The target was the methylated-DNA--[protein]-cysteine S-methyltransferase of Nosocomiicoccus ampullae, a member of a family that repairs alkylated DNA. Its sequence, which may represent one domain of the protein, was: MEVIKEFPIGRLKIETKNNKIIKIVEVKEPITNTNDELLNRVIRELNEYFIGKRKDFSFSVELTGTEFEKTVLRHLMDVAYGNLTSYSELAENVKSKTYSRAVARVVANNQLLIIVPCHRVVRKDGNIGGFRLGEENKRYLLNLEKKFA

The starting design was a helical minibinder of 93 residues: GIMMDIYKKAGNPEEGRRMVSEVVEETLDLAIELRPYMTRKEYREIHDLLFDIRFISEKSGSEEAYEEMEKLLEKTLKILEKAMKRREERERQ

Modelled complex:
């Protein structure tokens, strides 16, 4: 099942399979509607997130990729609302700091925007780093979370 | 206005926050409906304004806080009014 809706950071496609969220990514396709109960819950919770009403999500996700990639994403999901981590800190939590480049690739390829919080990973030198939807959108998400942290 | 009416009607701060939250959510629903008639910048601005209203409501129940929320809501409604006019113009065509 899938639906396409607009949010402050862009137009997002939300996909489900087997009662789990498998993808939240930017698309250019037209907005759609759905009667699916899970997709409507995701839309509601994302809308609540963007107006500061919600910090955590109630729905299940399915992570994909190699075991290394899934491990990176699991640790990333532990980074709480309003908190930040660095690529090297995330790499150390996963295996060691020497994996920072590999970890950065996994973070950059995140297919579950917002609910797997790749926007919370920044560089230690004060540079916010990359984000799939661009630096402006990353700053938007970080500023939003900082206010209610 | 709406926010000042809430300030006067609410029996306690928690009731006031709940009433403000209801207004924010209803306003967001209208913005979602009107999305085709506004720019991305306008849509983001509405979210920023509604977010700030919620933030103020969570931090203070003072008359000054409600006056600030009233001003933010007025800005939000002006953007929505423009979108509604664009919808009316497009429907006539």
């Amino acid at each position: 099942m899938e639906v396409i809706k607009e949010f402050p950071i862009g137009r997002l496609k939300i996909e489900t399979k087997n009662n789990k969220i498998i993808k939240i990514v930017e698309v250019k396709e037209p907005i759609t509607n759905t009667n699916d109960e899970l997709l409507n819950r995701v839309i509601r919770e994302l809308n609540e997130y963007f107006i500061g009403k919600r910090k955590d999500f109630s729905f299940s996700v399915e992570l994909t990729g190699t075991e290394f990639e899934k491990t990176v994403l699991r640790h990333l999901m532990d980074v709480a609302y309003g908190n930040l981590t660095s690529y090297s800190e995330l790499a150390e939590n996963v295996k060691s700091k020497t994996y920072s480049r590999a970890v950065a690739r996994v973070v950059a390829n995140n297919q579950l925007l917002i609910i797997v919080p790749c926007h919370r990973v920044v560089r230690k030198d004060g540079n916010i780093g990359g984000f799939r939807l661009g630096e402006e959108n990353k700053r938007y998400l970080l500023n939003l979370e900082k206010k209610f942290a | 206005g709406i926010m000042m009416d809430i300030y006067k009607k609410a029996g306690n701060p928690e009731e006031g926050r709940r009433m403000v939250s209801e207004v924010v959510e209803e306003t967001l629903d209208l913005a979602i409906e009107l999305r085709p008639y506004m720019t991305r910048k306008e849509y983001r601005e509405i979210h920023d304004l509604l977010f700030d209203i919620r933030f103020i409501s969570e931090k203070s129940g003072s008359e000054e806080a409600y006056e600030e929320m009233e001003k933010l809501l007025e800005k939000t409604l002006k953007i929505l009014e423009k979108a509604m006019k664009r919808r009316e113009e497009r429907e006539r065509q």

The site on the target comprised a strand and loop running from Glu6 to Gly10, a helix end and turn from Asn47 to Lys53, and a helix carrying Glu136, Asn137, Tyr140, Leu144, Lys147 and Phe148. The binder faced it with its second and third helices. All structures and binding effects described here were predicted by computation, and none was measured. Each variant was made from, and compared with, the best design up to that point, termed the template.

The first mutation was Phe55 to Val, in the binder's third helix, where the ring had rested against the target's Lys147 and Phe148. The prediction placed this variant above the starting design, and it became the template. Valine kept only the Phe148 contact, but the binder's Leu50, Phe51 and Arg54 gained contacts with the target's Ile51, Phe50 and Gly52, respectively. The smaller side chain may have let the helix settle closer.

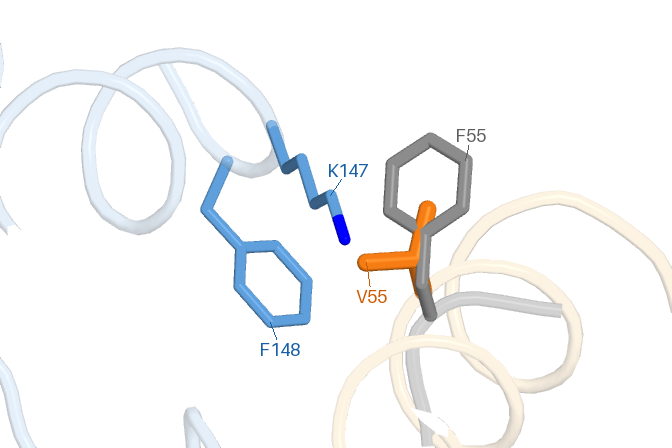
Phe55 to Val beside the target's Lys147 and Phe148, with the old side chain in gray, the new in orange and target residues in blue. These views use one predicted model apiece and draw its polar contacts as dashes; a bond that most other predictions lack is treated as absent in the text.

The binder's Tyr43, which lay against the target's Phe7, was changed to Phe. Following this mutation, predicted binding was essentially unaltered, and the template was retained. The new ring touched both Glu6 and Phe7, suggesting that the hydroxyl had contributed little.

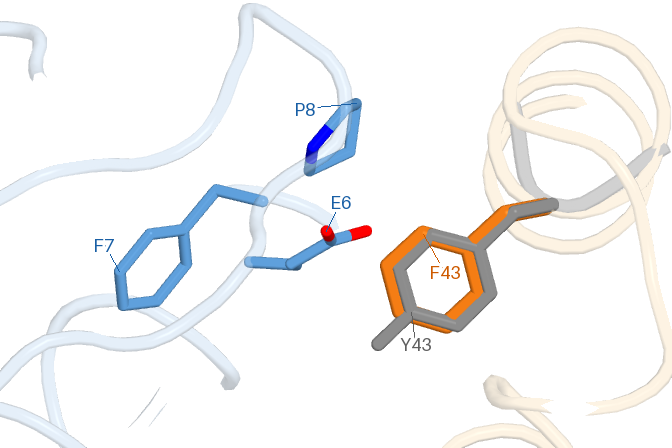
Tyr43 to Phe, with the target's Glu6, Phe7 and Pro8.

Arg54 to Pro replaced a binder residue that hydrogen-bonded to the backbone of the target's Ile51 and touched Ile51, Gly52, Lys53 and Phe148. With proline introduced, the model indicated far looser binding, and the variant was set aside. No reliable bound arrangement emerged. Proline cannot donate a hydrogen bond, and it probably also distorted the third helix.

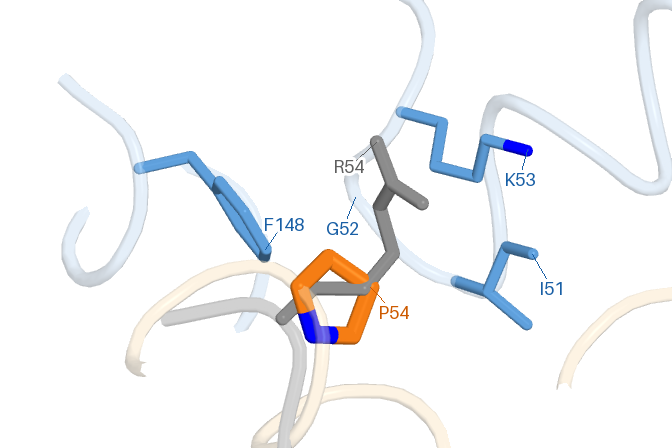
Arg54 to Pro, with the target's Ile51, Gly52, Lys53 and Phe148.

One variant combined Ile32 to Thr, Arg44 to Glu and Asp48 to Leu. The binder's Ile32 had only grazed the target's Asn47, while Asp48 had touched and hydrogen-bonded to Tyr140. Arg44 had formed a salt bridge with Glu136, hydrogen-bonded to Asn137 and the Pro8 backbone, and lain against Pro8 and Tyr140. The computed outcome was a greatly destabilized complex, and the template stood. The binder could not be placed with confidence. Charge reversal beside Glu136 and loss of the bond to Tyr140 were both plausible causes, but they could not be separated.

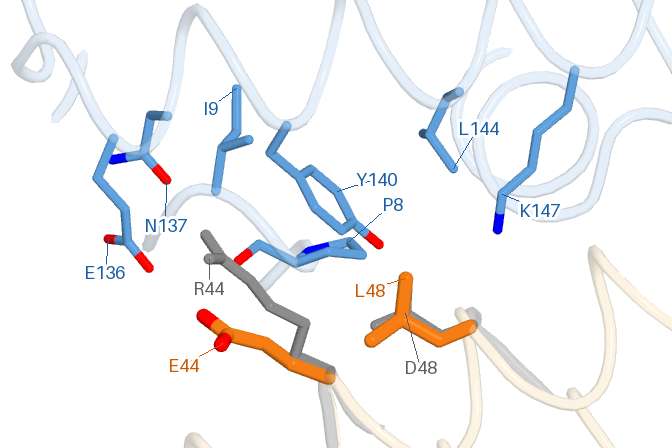
Arg44 to Glu and Asp48 to Leu, laid onto the template's pose, near the target's Pro8, Glu136, Asn137 and Tyr140.

The binder's His47, whose only partner was the target's Pro8, was mutated to Phe. This variant showed improved predicted binding and became the template. Phenylalanine reached the target's Phe50 and Ile51 as well as Pro8, and the binder's Tyr43 gained a contact with Glu6, although Leu28, Phe51 and Arg54 of the binder each gave up a contact. A larger, nonpolar ring probably suited this hydrophobic patch better than an imidazole.

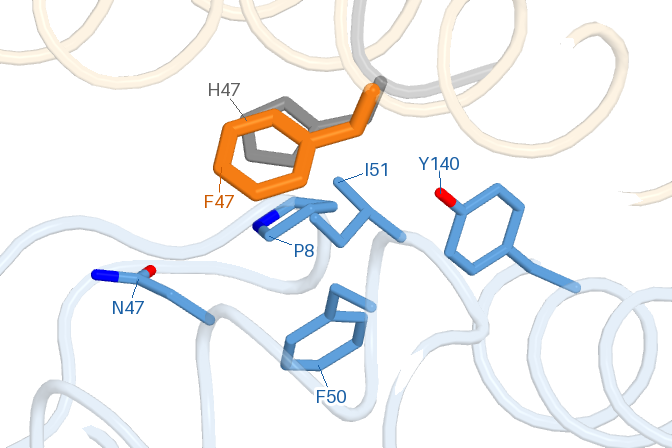
His47 to Phe, with the target's Pro8, Phe50 and Ile51.

Phe47 to Tyr then added a hydroxyl to the binder ring lying against the target's Pro8, Phe50 and Ile51. With tyrosine present, the binder's hold was expected to stay about the same, so Phe was kept. Tyrosine preserved that packing and added a hydrogen bond to the target's Asn47, whose benefit may have been offset by the cost of removing water from the hydroxyl.

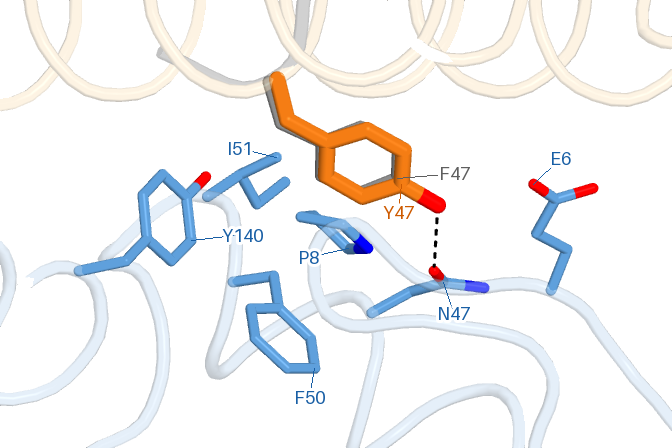
Phe47 to Tyr, with the target's Pro8, Asn47, Phe50 and Ile51.

Phe47 to Ile put a branched aliphatic group in place of the same ring. The calculation ranked this variant far below the template, which was retained. Isoleucine still touched the target's Pro8, Phe50 and Ile51, and only the contact of the binder's Tyr43 with Glu6 was lost, so the contacts hardly explained so large a fall. A flat ring may have fitted the patch more closely, and β-branching is also less favorable in a helix.

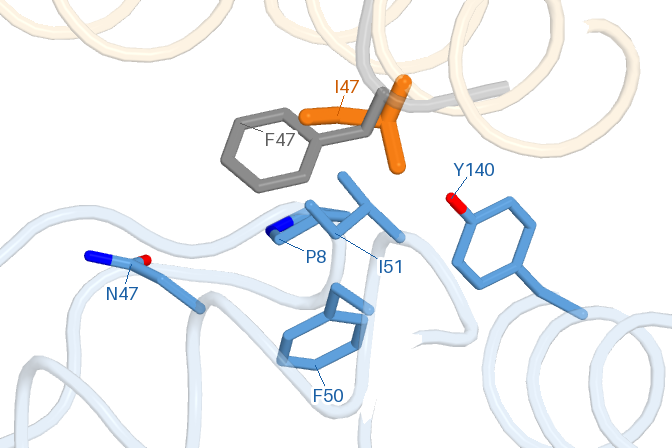
Phe47 to Ile, with the target's Pro8, Phe50 and Ile51.

Glu25 to Gln, Leu28 to Phe and Arg54 to His were introduced together. In the binder's second helix, Glu25 had formed a salt bridge with the target's Lys53 and Leu28 had touched Ile51; Arg54 had lain against Ile51, Lys53 and Phe148. After these mutations, modelled binding was little changed, and none was carried forward. Gln25 and the binder's Ser21 hydrogen-bonded to Lys53, Phe28 reached the target's Asn47, and His54 bonded to the Gly52 backbone. These gains may have balanced the lost salt bridge.

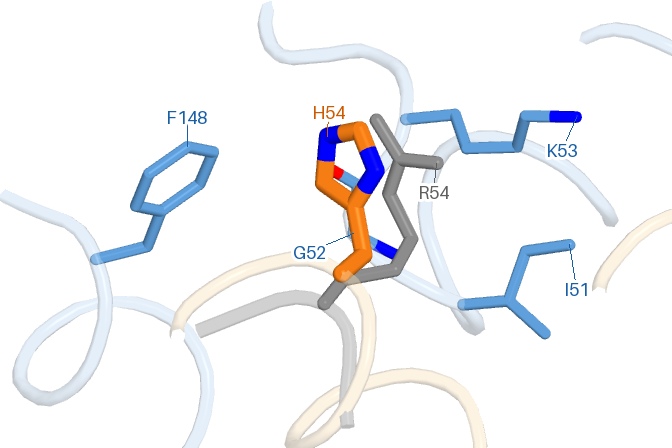
Arg54 to His, with the target's Ile51, Gly52, Lys53 and Phe148.

Glu58 to Ser shortened a binder side chain that leaned on the target's Phe148. The prediction was for steady binding, and the template remained. Serine still touched Phe148, so neither length nor charge appeared important at this edge of the interface.

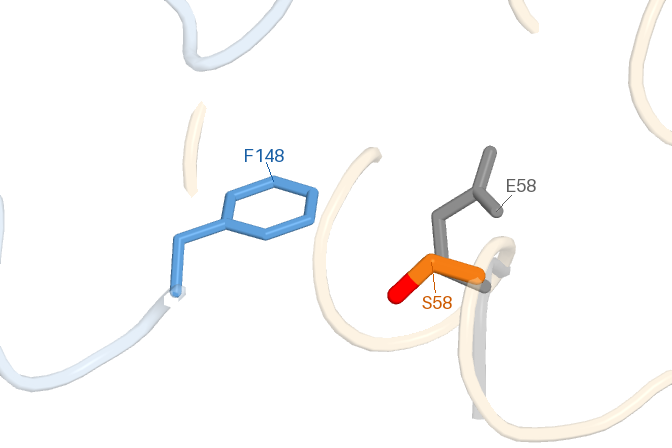
Glu58 to Ser, with the target's Phe148.

Another variant joined Val24 to Ala, Asp48 to Thr and Arg54 to Asn. The binder's Val24 had just brushed the target's Ile51, Asp48 had touched and hydrogen-bonded to Tyr140, and Arg54 had contacted Ile51, Lys53 and Phe148. Together the mutations were computed to stabilize the complex, and all three entered the template. Ala24 made no persistent contact, Thr48 kept the bond to Tyr140, and Asn54 hydrogen-bonded to the Ile51 backbone while touching Lys53. The binder's Ser21 also bonded to Lys53, and Leu28 regained the target's Asn47. Removing a positive charge beside Lys53 may have helped, but no single mutation could be credited.

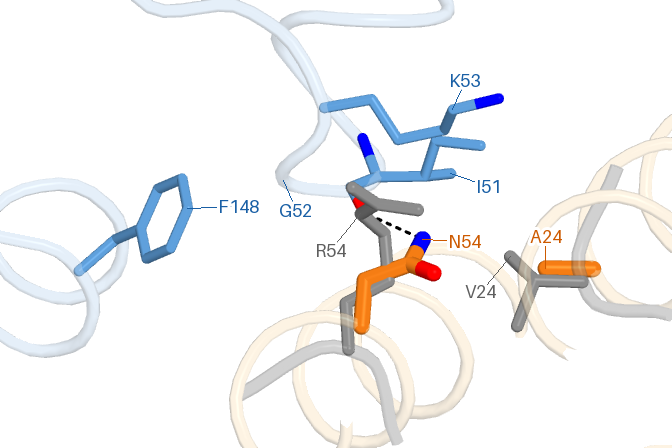
Arg54 to Asn and Val24 to Ala, with the target's Ile51, Gly52, Lys53 and Phe148.

The binder's Asn54, bonded to the target's Ile51 backbone and touching Lys53, was changed to Asp. The variant showed sharply reduced binding in the model and was not kept. Aspartate touched only Phe148, and the binder's Thr48 lost its bond to Tyr140. A carboxylate cannot donate a hydrogen bond to a backbone carbonyl, which probably outweighed any attraction to Lys53.

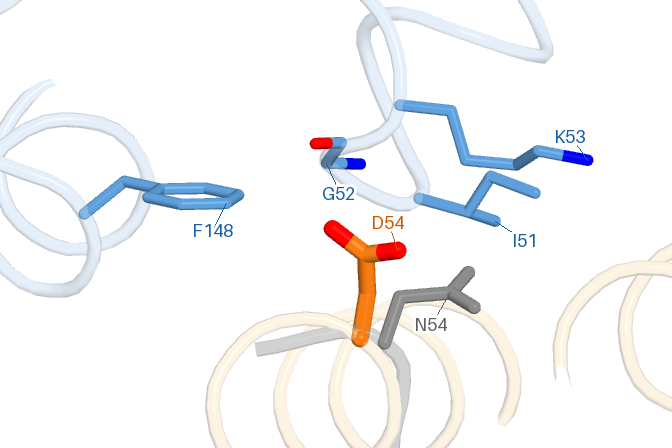
Asn54 to Asp, with the target's Ile51, Gly52, Lys53 and Phe148.

Phe47 to Gln returned to the binder ring that covered the target's Pro8, Phe50 and Ile51. With glutamine in place, the binder's hold was predicted to loosen, and Phe stayed. Glutamine touched Pro8 and Ile51 but not Phe50. As with histidine and isoleucine, the result suggested that this patch preferred a six-membered aromatic ring.

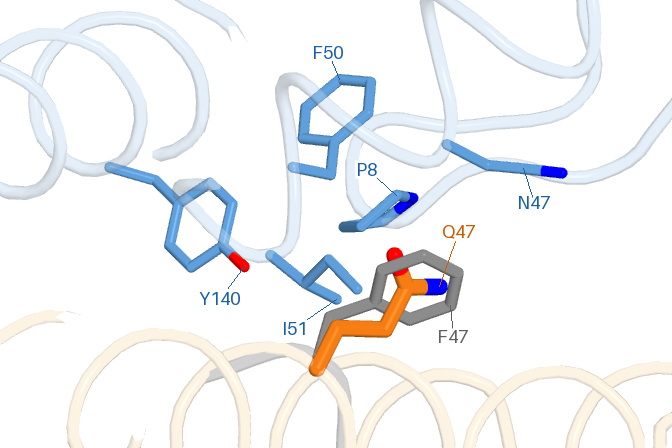
Phe47 to Gln, with the target's Pro8, Phe50 and Ile51.

Leu28 to Thr altered a binder residue in contact with the target's Asn47 and Ile51. The model put this variant level with the template, which was kept. Threonine scarcely reached Ile51, while the binder's Lys59 gained a hydrogen bond to the Lys147 backbone. The leucine's packing thus seemed dispensable.

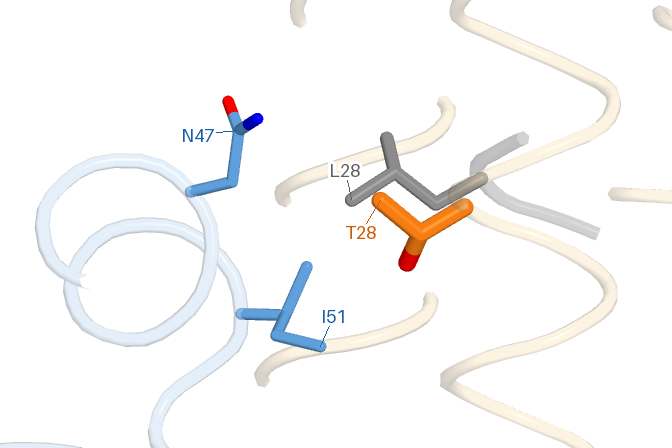
Leu28 to Thr, with the target's Asn47 and Ile51.

The binder's Tyr43, which now rested on the target's Glu6, was mutated to Lys. Following the change, predicted binding was greatly reduced, and the template was unchanged. Lysine formed a salt bridge with Glu6, and the binder's Lys59 bonded to the Lys147 backbone, but Arg44 lost its packing on Pro8 and Thr48 its bond to Tyr140. Since Phe had been tolerated, the ring probably helped seat the helix in a way that an ion pair could not.

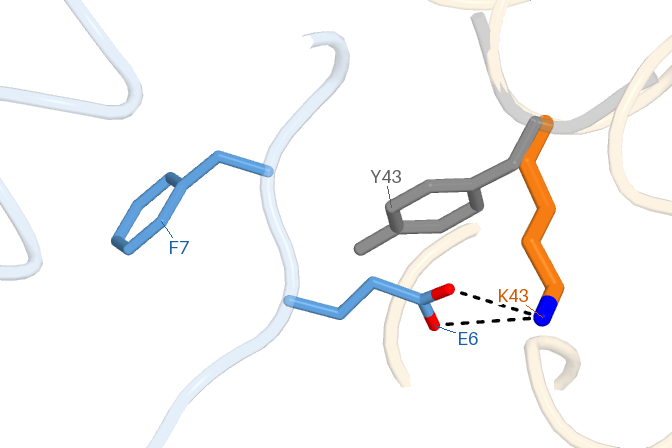
Tyr43 to Lys, with the target's Glu6 and Phe7.

Arg44 to Tyr replaced the binder residue that linked the target's Pro8 with Glu136, Asn137 and Tyr140. Looser binding was predicted, and arginine was retained. Tyrosine touched Phe7 and Pro8 and hydrogen-bonded to the Phe7 backbone, but it left the other partners behind, and the binder's Thr48 again lost Tyr140. Arginine's reach and charge were probably needed to engage both parts of the site.

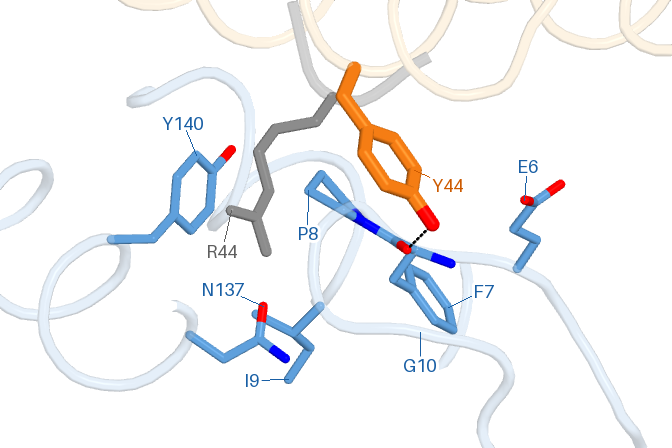
Arg44 to Tyr, with the target's Phe7, Pro8, Asn137 and Tyr140.

The best design carried Val24 to Ala, His47 to Phe, Asp48 to Thr, Arg54 to Asn and Phe55 to Val. It was predicted, with a confidently modelled interface, to bind far better than the starting design. Its sequence was: GIMMDIYKKAGNPEEGRRMVSEVAEETLDLAIELRPYMTRKEYREIFTLLFDINVISEKSGSEEAYEEMEKLLEKTLKILEKAMKRREERERQ

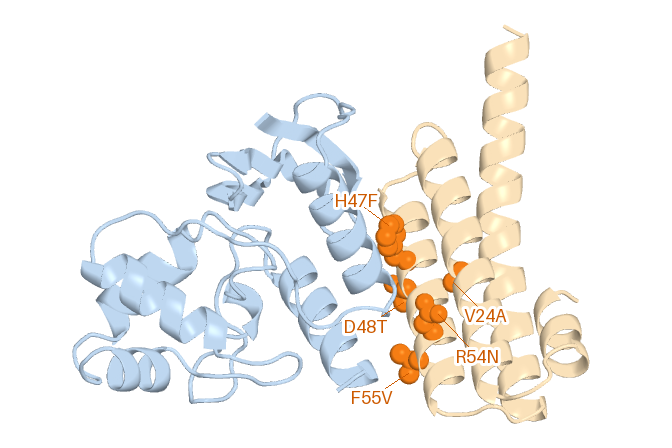
The whole final complex, with the target in pale blue, the binder in pale orange and the side chains that differ from the start as orange spheres.

Overall, the predictions favored an interface carried by the binder's third helix. They favored Phe or Tyr at position 47, over the target's Pro8, Phe50 and Ile51, and again at position 43, beside Glu6. They preferred Arg at 44, reaching Glu136 and Asn137, and Val over Phe at 55, against Phe148. The best design also had a hydrogen bond to Tyr140 from position 48 and a neutral donor to the Ile51 backbone at 54. The binder's Phe51, set among the target's Ile51, Leu144 and Phe148, and the salt bridges of Arg35 to Glu6 and Asp52 to Lys147 were never varied, so their importance remained untested. Positions 28 and 58 tolerated smaller polar residues. The predictions argued against Pro or Asp at 54, Ile or Gln at 47, Lys at 43, and giving up the arginine at 44.